# Mutating a nanobody against a Nocardioides protein

The target is the molybdenum cofactor oxidoreductase dimerisation domain-containing protein from Nocardioides.

Target sequence: MMTDAGLPQPSGCQPLDPRVAIDTAVEAREGRMCVLRGTACVHDATVAIVEVSTDGGESWHEATLTGPNEPAGPVEWEHPWVPEAPGVHTLLARATDSRGRRHDVGRDRLRVSRA

Starting nanobody binder, numbered sequentially along the chain: QVQLVESGGGLVQAGGSLRLSCAVSGRTSSTYLAGWFRQAPGKEREFVATIFWNSGTALYADSVKGRFTISRDTAKNMVFLQMNSLKIEDTALYYCAVLPDPNRPYLVDPSEYDYWGQGTQVTVSS

The two are predicted to dock like this:
Amino acid sequence: MMTDAGLPQPSGCQPLDPRVAIDTAVEAREGRMCVLRGTACVHDATVAIVEVSTDGGESWHEATLTGPNEPAGPVEWEHPWVPEAPGVHTLLARATDSRGRRHDVGRDRLRVSRA
Amino acid sequence: QVQLVESGGGLVQAGGSLRLSCAVSGRTSSTYLAGWFRQAPGKEREFVATIFWNSGTALYADSVKGRFTISRDTAKNMVFLQMNSLKIEDTALYYCAVLPDPNRPYLVDPSEYDYWGQGTQVTVSS
Repeated sequence: MMTDAGLPQPSGCQPLDPRVAIDTAVEAREGRMCVLRGTACVHDATVAIVEVSTDGGESWHEATLTGPNEPAGPVEWEHPWVPEAPGVHTLLARATDSRGRRHDVGRDRLRVSRA
Repeated sequence: QVQLVESGGGLVQAGGSLRLSCAVSGRTSSTYLAGWFRQAPGKEREFVATIFWNSGTALYADSVKGRFTISRDTAKNMVFLQMNSLKIEDTALYYCAVLPDPNRPYLVDPSEYDYWGQGTQVTVSS
């Protein structure tokens, strides 16, 4: 990504990036462990917690932060999960930063195949 | 009806330590966050620390980071605040509070917490 001055942009969160993103390029099968992954971006604070829902927001579970945790850098997270039903699942992820602010929820869908 | 009872406050010299306890009792409701707030005379109630009940992940106000530690005992439904290296400006009435709703937007704002204790006084002398 280039700045408007034509210089290479350093690695990190861009102003328009989603604050929380879920990586749905993963295969999921009923009854087998699937590791959900993604990132969270907070420009002016570190990430305190990322929470993931696999049931459309009815329940939330803490993900593990798996990389550097710096302001303006993407913070990677993962959440192991064993799907209990086949079909399309609504996945949500949200981040709370070190100042206690909650950021926009990342949302995506994931198809779980039959066992 | 959820009830919160703080204890452990008192008079302590600057540089000293004190441990606050909060017993949470009453009918079952989920606990998402439990925290400590404080209010000095003539000032607004301010955030001190809060803990995610299930994981134990904690958030701290900048003024207390490195000196205070929040913890909880989920089996006994208790929340604790270990206060070290106390300063005169830590003098305040300290409140325990619980936020049961995981969907509140501002997790360090006292207006988001539904249940409150009566407070325990901490006085730090020189």

All structures and binding changes here are computed predictions, not measurements.

## Mutant 1

Problem: The backbone of binder R104, in CDR3, hydrogen-bonds to target R102. What does R to Y at position 104 do to binding?

Solution: It greatly weakens predicted binding. Y104 only grazes target R102, and binder N103 loses its hydrogen bond to target R94, suggesting that the ring unsettles the loop. The starting design remains the baseline.

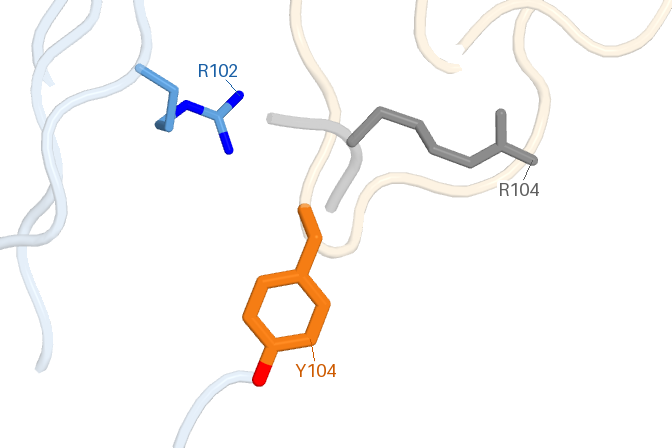
R to Y at position 104 beside target R102, with the old side chain gray, the new one orange and target residues blue. Dashes in these pictures mark polar contacts in a single prediction; some don't hold up in repeat predictions, and the text doesn't count them.

## Mutant 2

Problem: Binder T57, in CDR2, brushes target A48 and E62. Does T to D at position 57 loosen the binder's hold?

Solution: Yes, the predicted hold is much reduced, and no reliable pose emerges. Aspartate may repel target E62. The baseline stands.

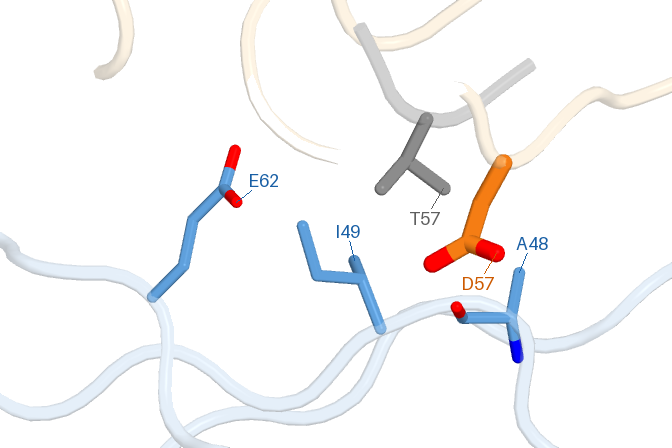
T to D at position 57, with target A48, I49 and E62.

## Mutant 3

Problem: Binder S55 (CDR2) hydrogen-bonds to target E62, while L107 (CDR3) rests against target T96 and R102. In which direction do S to A at position 55 and L to F at position 107 push binding?

Solution: Downward, in the prediction, so neither is kept. A55 touches target E62 without the hydrogen bond, F107 keeps leucine's partners, and binder T57 gains contact with target I49. Either the lost bond or the added bulk could be responsible.

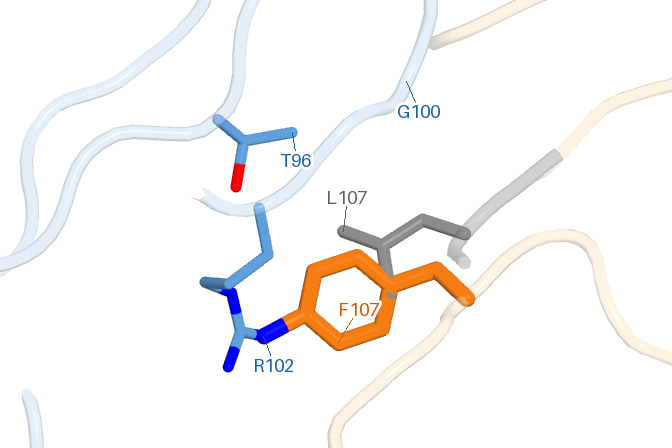
L to F at position 107, with target T96, G100 and R102.

## Mutant 4

Problem: Binder Y32, in CDR1, lies against target E51 and hydrogen-bonds to it and to target R102. Evaluate the effect of Y to F at position 32 on affinity.

Solution: Predicted affinity falls sharply, and the binder cannot be placed confidently. Only the hydroxyl is removed, so its hydrogen bonds probably anchor the interface. Y32 stays.

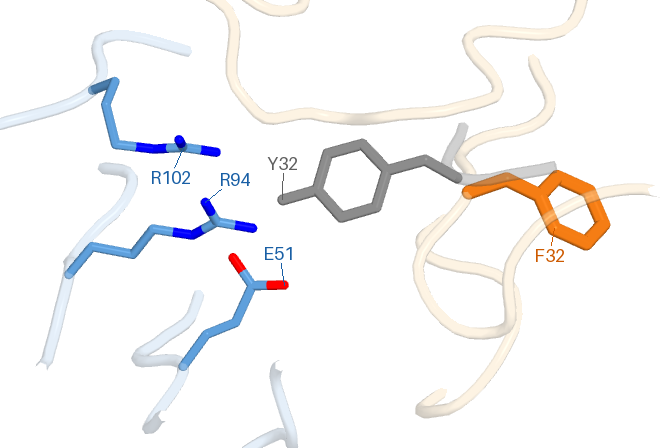
Y to F at position 32, with target E51, R94 and R102.

## Mutant 5

Problem: In CDR3, the backbone of binder P102 hydrogen-bonds to target R94 and R102, while binder S111 makes no lasting contact. Would P to D at position 102 with S to R at position 111 make a stronger or weaker candidate?

Solution: Stronger, by prediction, and this mutant becomes the baseline. D102 keeps the backbone bonds and adds packing and a salt bridge with target R94. Binder P105 gains a backbone bond to target R102, although binder N103 and R104 lose their hydrogen bonds and L107 leaves target R102. R111 has no steady partner, so the salt bridge is a plausible cause, but the mutations are not tested separately.

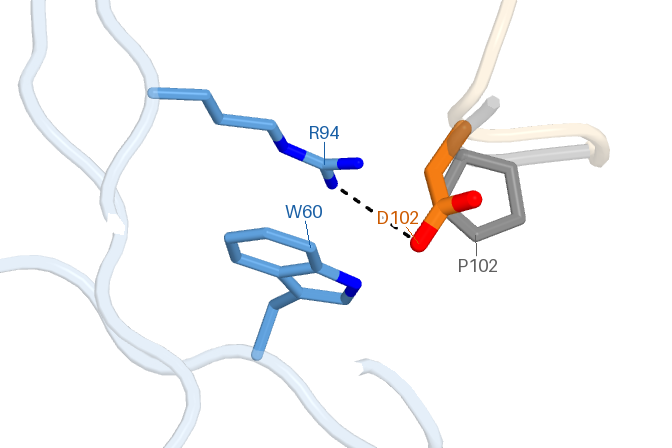
P to D at position 102, with target W60 and R94.

## Mutant 6

Problem: Binder F52, in CDR2, sits against target I49 and T96. What does F to S at position 52 do to binding?

Solution: It severely weakens modelled binding and leaves the pose uncertain. Serine is probably too small and polar to cover this largely nonpolar patch. F52 stays.

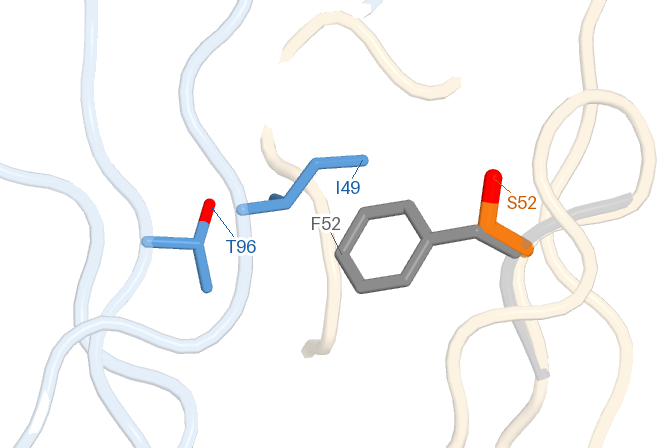
F to S at position 52, overlaid on the baseline pose, with target I49 and T96.

## Mutant 7

Problem: Binder D102 pairs with target R94, and Y106 (CDR3) lies on target G100 and R101. Do D to R at position 102 and Y to T at position 106 reduce the hold?

Solution: Yes, the predicted hold is reduced, and both are dropped. Binder R102 keeps the backbone bonds and meets target W60, and L107 regains target R102. However, the salt bridge vanishes and T106 makes no stable contact. Either loss could matter.

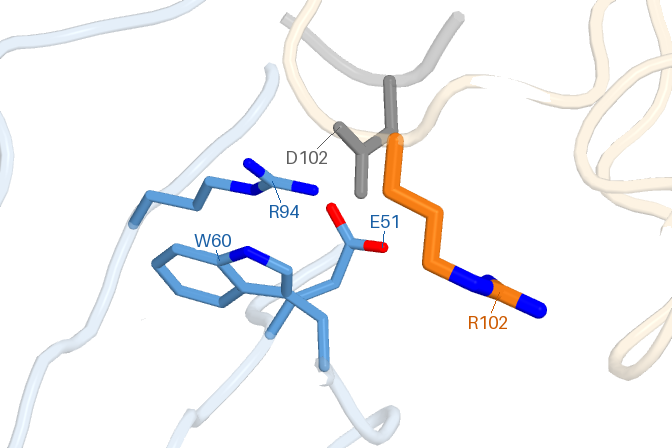
D to R at position 102, with target E51, W60 and R94.

## Mutant 8

Problem: Binder L107 touches target T96 and shares a backbone hydrogen bond with target G100. Its neighbour V108 contacts target R99 and G100. In which direction do L to I at position 107 and V to T at position 108 push binding?

Solution: Downward, as computed, so the baseline stands. I107 keeps its contacts and adds packing against target G100, while T108 trades packing for a hydrogen bond to the target R99 backbone. That trade may be poor, or isoleucine's branching may fit less well.

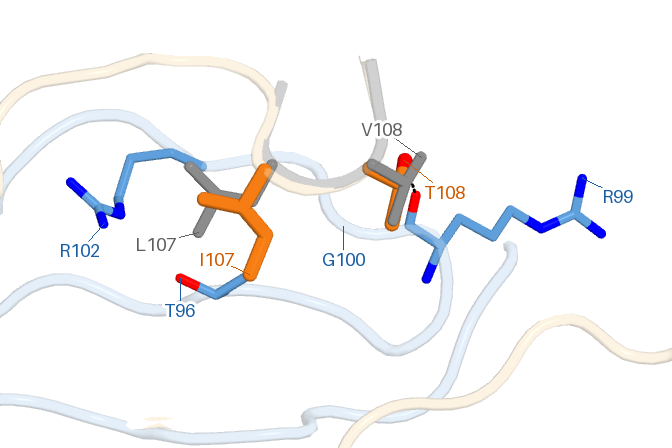
L to I at position 107 and V to T at position 108, with target T96, R99, G100 and R102.

## Mutant 9

Problem: Binder Y106 rests on target G100 and R101. Evaluate the effect of Y to W at position 106 on affinity.

Solution: Predicted affinity decreases, so Y106 stays. Tryptophan touches the same residues, and the contacts do not explain the drop.

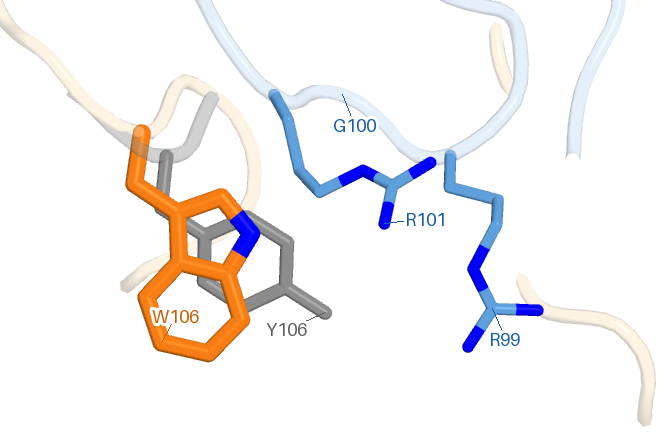
Y to W at position 106, with target R99, G100 and R101.

## Mutant 10

Problem: Binder Y32 hydrogen-bonds to target E51 and R102, and N103 (CDR3) skims the latter. Would Y to F at position 32 with N to S at position 103 make a stronger or weaker candidate?

Solution: Much weaker, by prediction, with no dependable pose, and neither is kept. Losing the Y32 hydroxyl does similar damage alone in mutant 4, so serine's effect is unknown.

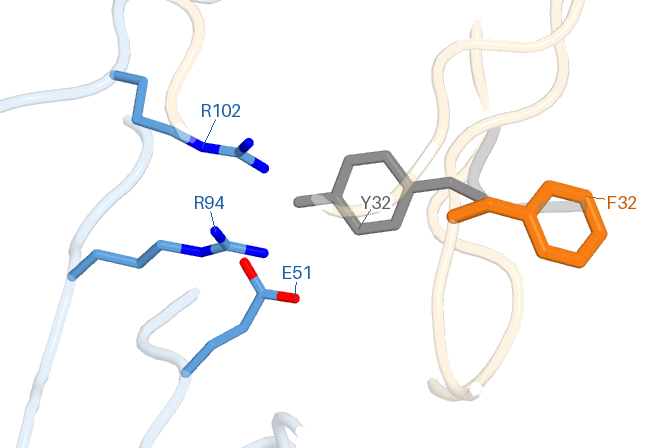
Y to F at position 32, with target E51, R94 and R102.

## Mutant 11

Problem: Binder L59 (CDR2) touches target S98, and binder L107 engages target T96 and G100. What do L to Y at position 59 and L to T at position 107 do to binding?

Solution: They greatly weaken predicted binding, leaving the binder's placement unclear. Tyrosine may crowd its site, or threonine may offer too little nonpolar surface. Both leucines stay.

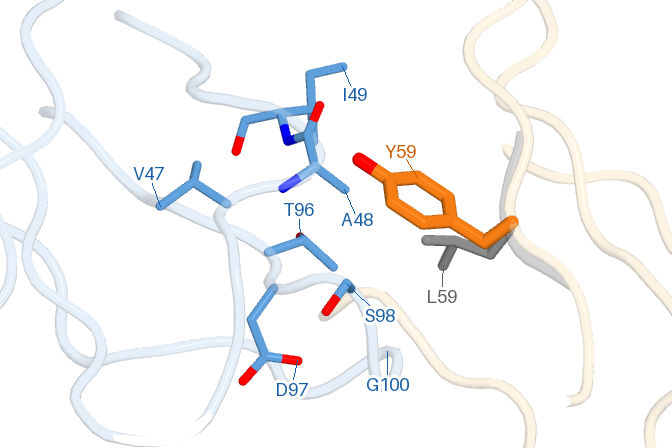
L to Y at position 59, overlaid on the baseline pose, with target residues including A48, I49 and S98.

## Mutant 12

Problem: Binder P105, in CDR3, bonds backbone to backbone with target R102. Does P to R at position 105 loosen the hold?

Solution: No, the predicted hold becomes firmer, giving a new baseline. R105 preserves the backbone bond and adds a salt bridge to target D104, which likely explains the gain.

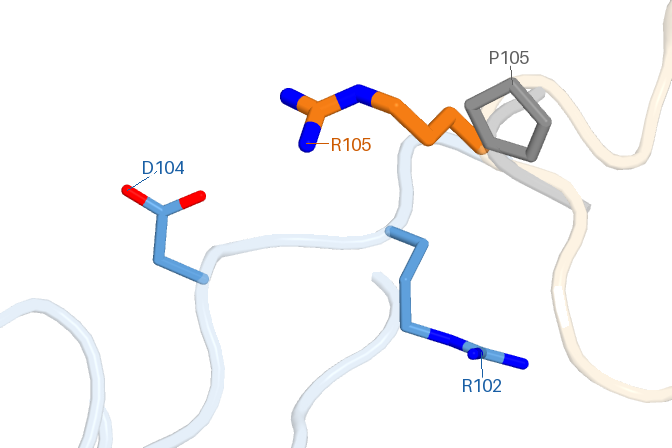
P to R at position 105, with target R102 and D104.

## Mutant 13

Problem: Binder L107 still contacts target T96 and G100. In which direction does L to F at position 107 push binding?

Solution: Downward, in the prediction, so L107 stays. F107 keeps those contacts and reaches target R102, to which binder R104 and R105 gain hydrogen bonds. But binder L59 loses target A48 and binder V108 loses target R99, suggesting that the ring displaces nearby packing.

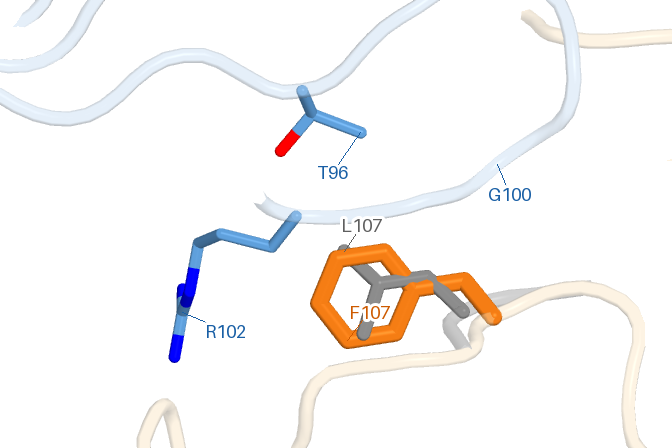
L to F at position 107, with target T96, G100 and R102.

## Mutant 14

Problem: Binder T57 now leans on target I49 and hydrogen-bonds to target E62. Evaluate the effect of T to V at position 57 on affinity.

Solution: Predicted affinity increases, and V57 joins the baseline. It nestles against target A48 and I49, although binder positions 55 and 57 both lose hydrogen bonds to target E62, and L59 leaves target A48. This spot seems to prefer nonpolar contact, consistent with aspartate's result in mutant 2.

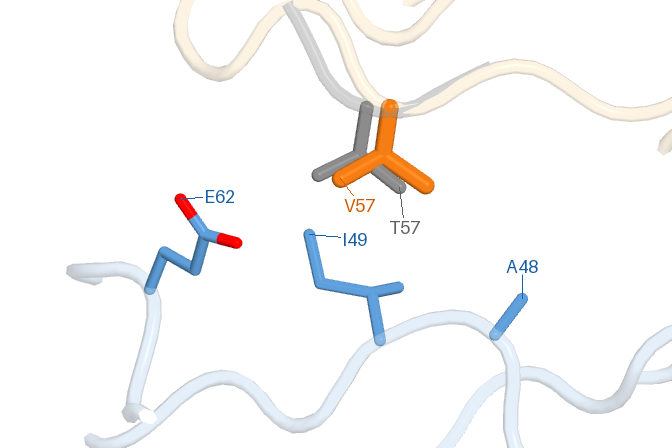
T to V at position 57, with target A48, I49 and E62.

## Mutant 15

Problem: Binder R105 pairs with target D104 and bonds to the target R102 backbone. Would R to E at position 105 make a stronger or weaker candidate?

Solution: Weaker, as modelled, so R105 stays. The backbone bond survives and binder Y106 settles closer to target G100 and R101, but the salt bridge is gone. Glutamate probably repels target D104.

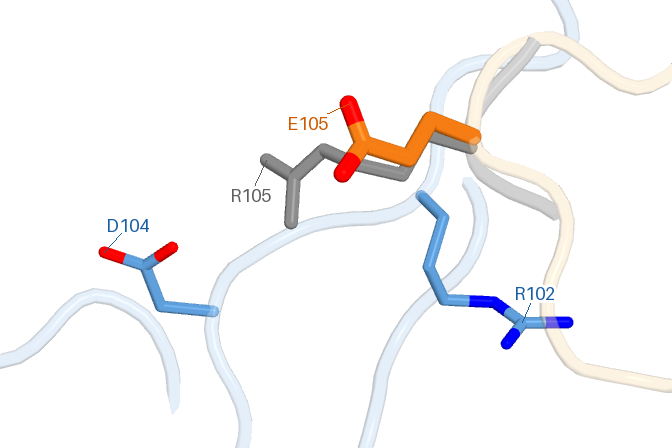
R to E at position 105, with target R102 and D104.

## Mutant 16

Problem: Binder S55 sits against target E62. What does S to L at position 55 do to binding?

Solution: It weakens predicted binding greatly, so S55 stays. L55 reaches target I49 and E51, and binder V108 gains target G100. Meanwhile binder Y32, V57 and L59 lose packing with target E51, A48 and S98, respectively. The larger side chain appears to pry its neighbours away.

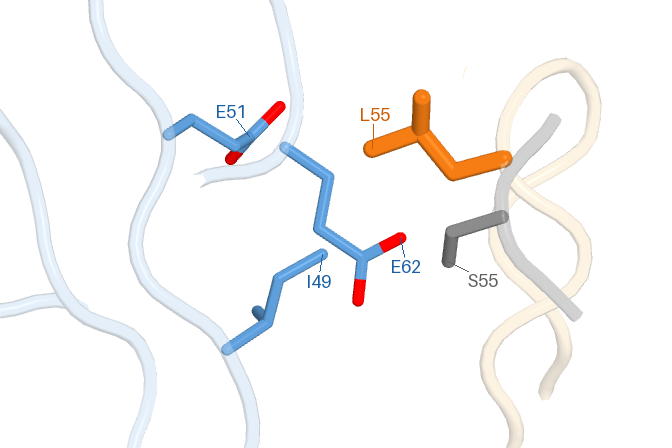
S to L at position 55, with target I49, E51 and E62.

## Mutant 17

Problem: In this baseline, binder Y106 lightly contacts target G100 and R101. Does Y to S at position 106 reduce the hold?

Solution: Yes, the predicted hold drops steeply, and Y106 stays. S106 grazes only target G100. So small a contact change does not explain the loss; perhaps the ring supports the shape of CDR3.

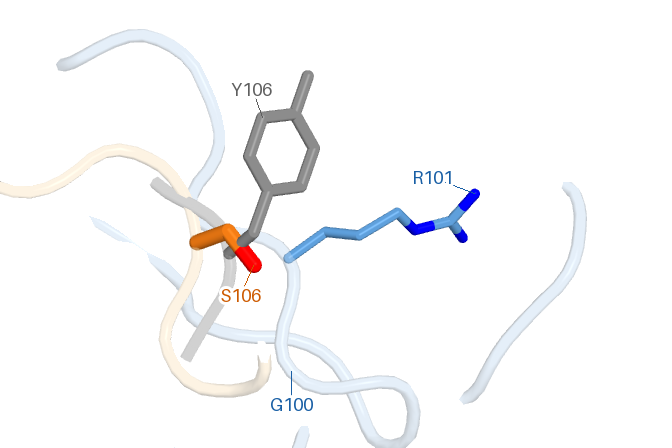
Y to S at position 106, with target G100 and R101.

## Mutant 18

Problem: Binder D102 and R105 form salt bridges with target R94 and D104. In which direction do D to P at position 102 and R to P at position 105 push binding?

Solution: Downward, as computed, and the baseline stands. Binder S55, N103 and R104 recover their original hydrogen bonds, and P102 makes its original backbone bonds. Yet both salt bridges vanish, P105 only skims target R102, L107 loses its bond to target G100, and V108 leaves target R99. The charged pair seems to support a better loop arrangement.

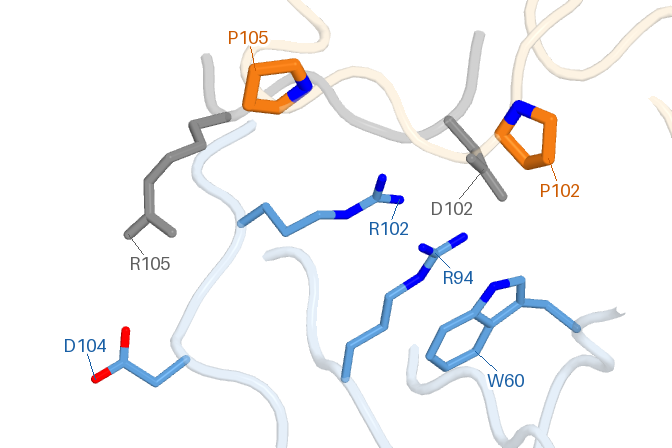
D to P at position 102 and R to P at position 105, with target W60, R94, R102 and D104.

## What this target wants

The best design is mutant 14, which carries V57, D102, R105 and R111. It has a confidently modelled interface and is predicted to bind far better than the start.

Final sequence: QVQLVESGGGLVQAGGSLRLSCAVSGRTSSTYLAGWFRQAPGKEREFVATIFWNSGVALYADSVKGRFTISRDTAKNMVFLQMNSLKIEDTALYYCAVLPDDNRRYLVDPREYDYWGQGTQVTVSS

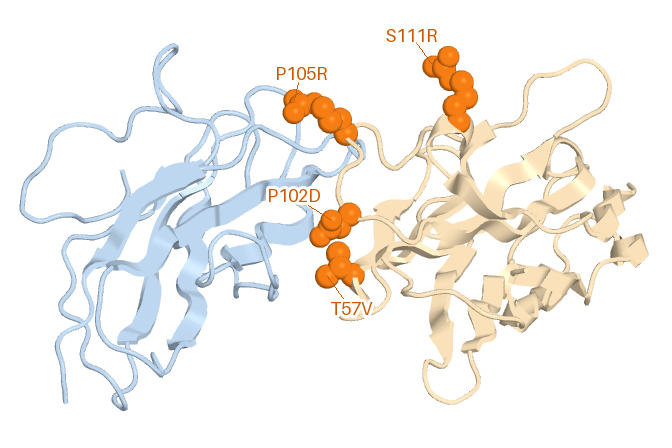
The final complex, with the target pale blue, the binder pale orange and side chains that differ from the start as orange spheres.

The predictions favor a binder with tyrosine at position 32, hydrogen-bonding to target E51 and R102, and with complementary charges in CDR3: an acid at 102 facing target R94 and a base at 105 facing target D104. They also favor nonpolar cover of target A48, I49 and T96 by binder F52, V57 and L107, with tyrosine retained at 106. Binder L59 and V108 add packing, but they, like R111, are never varied alone.

The predictions disfavor removing the binder's Y32 hydroxyl, shrinking F52 or Y106, placing an acid at 57 or 105, and adding bulk at 55, 106 or 107.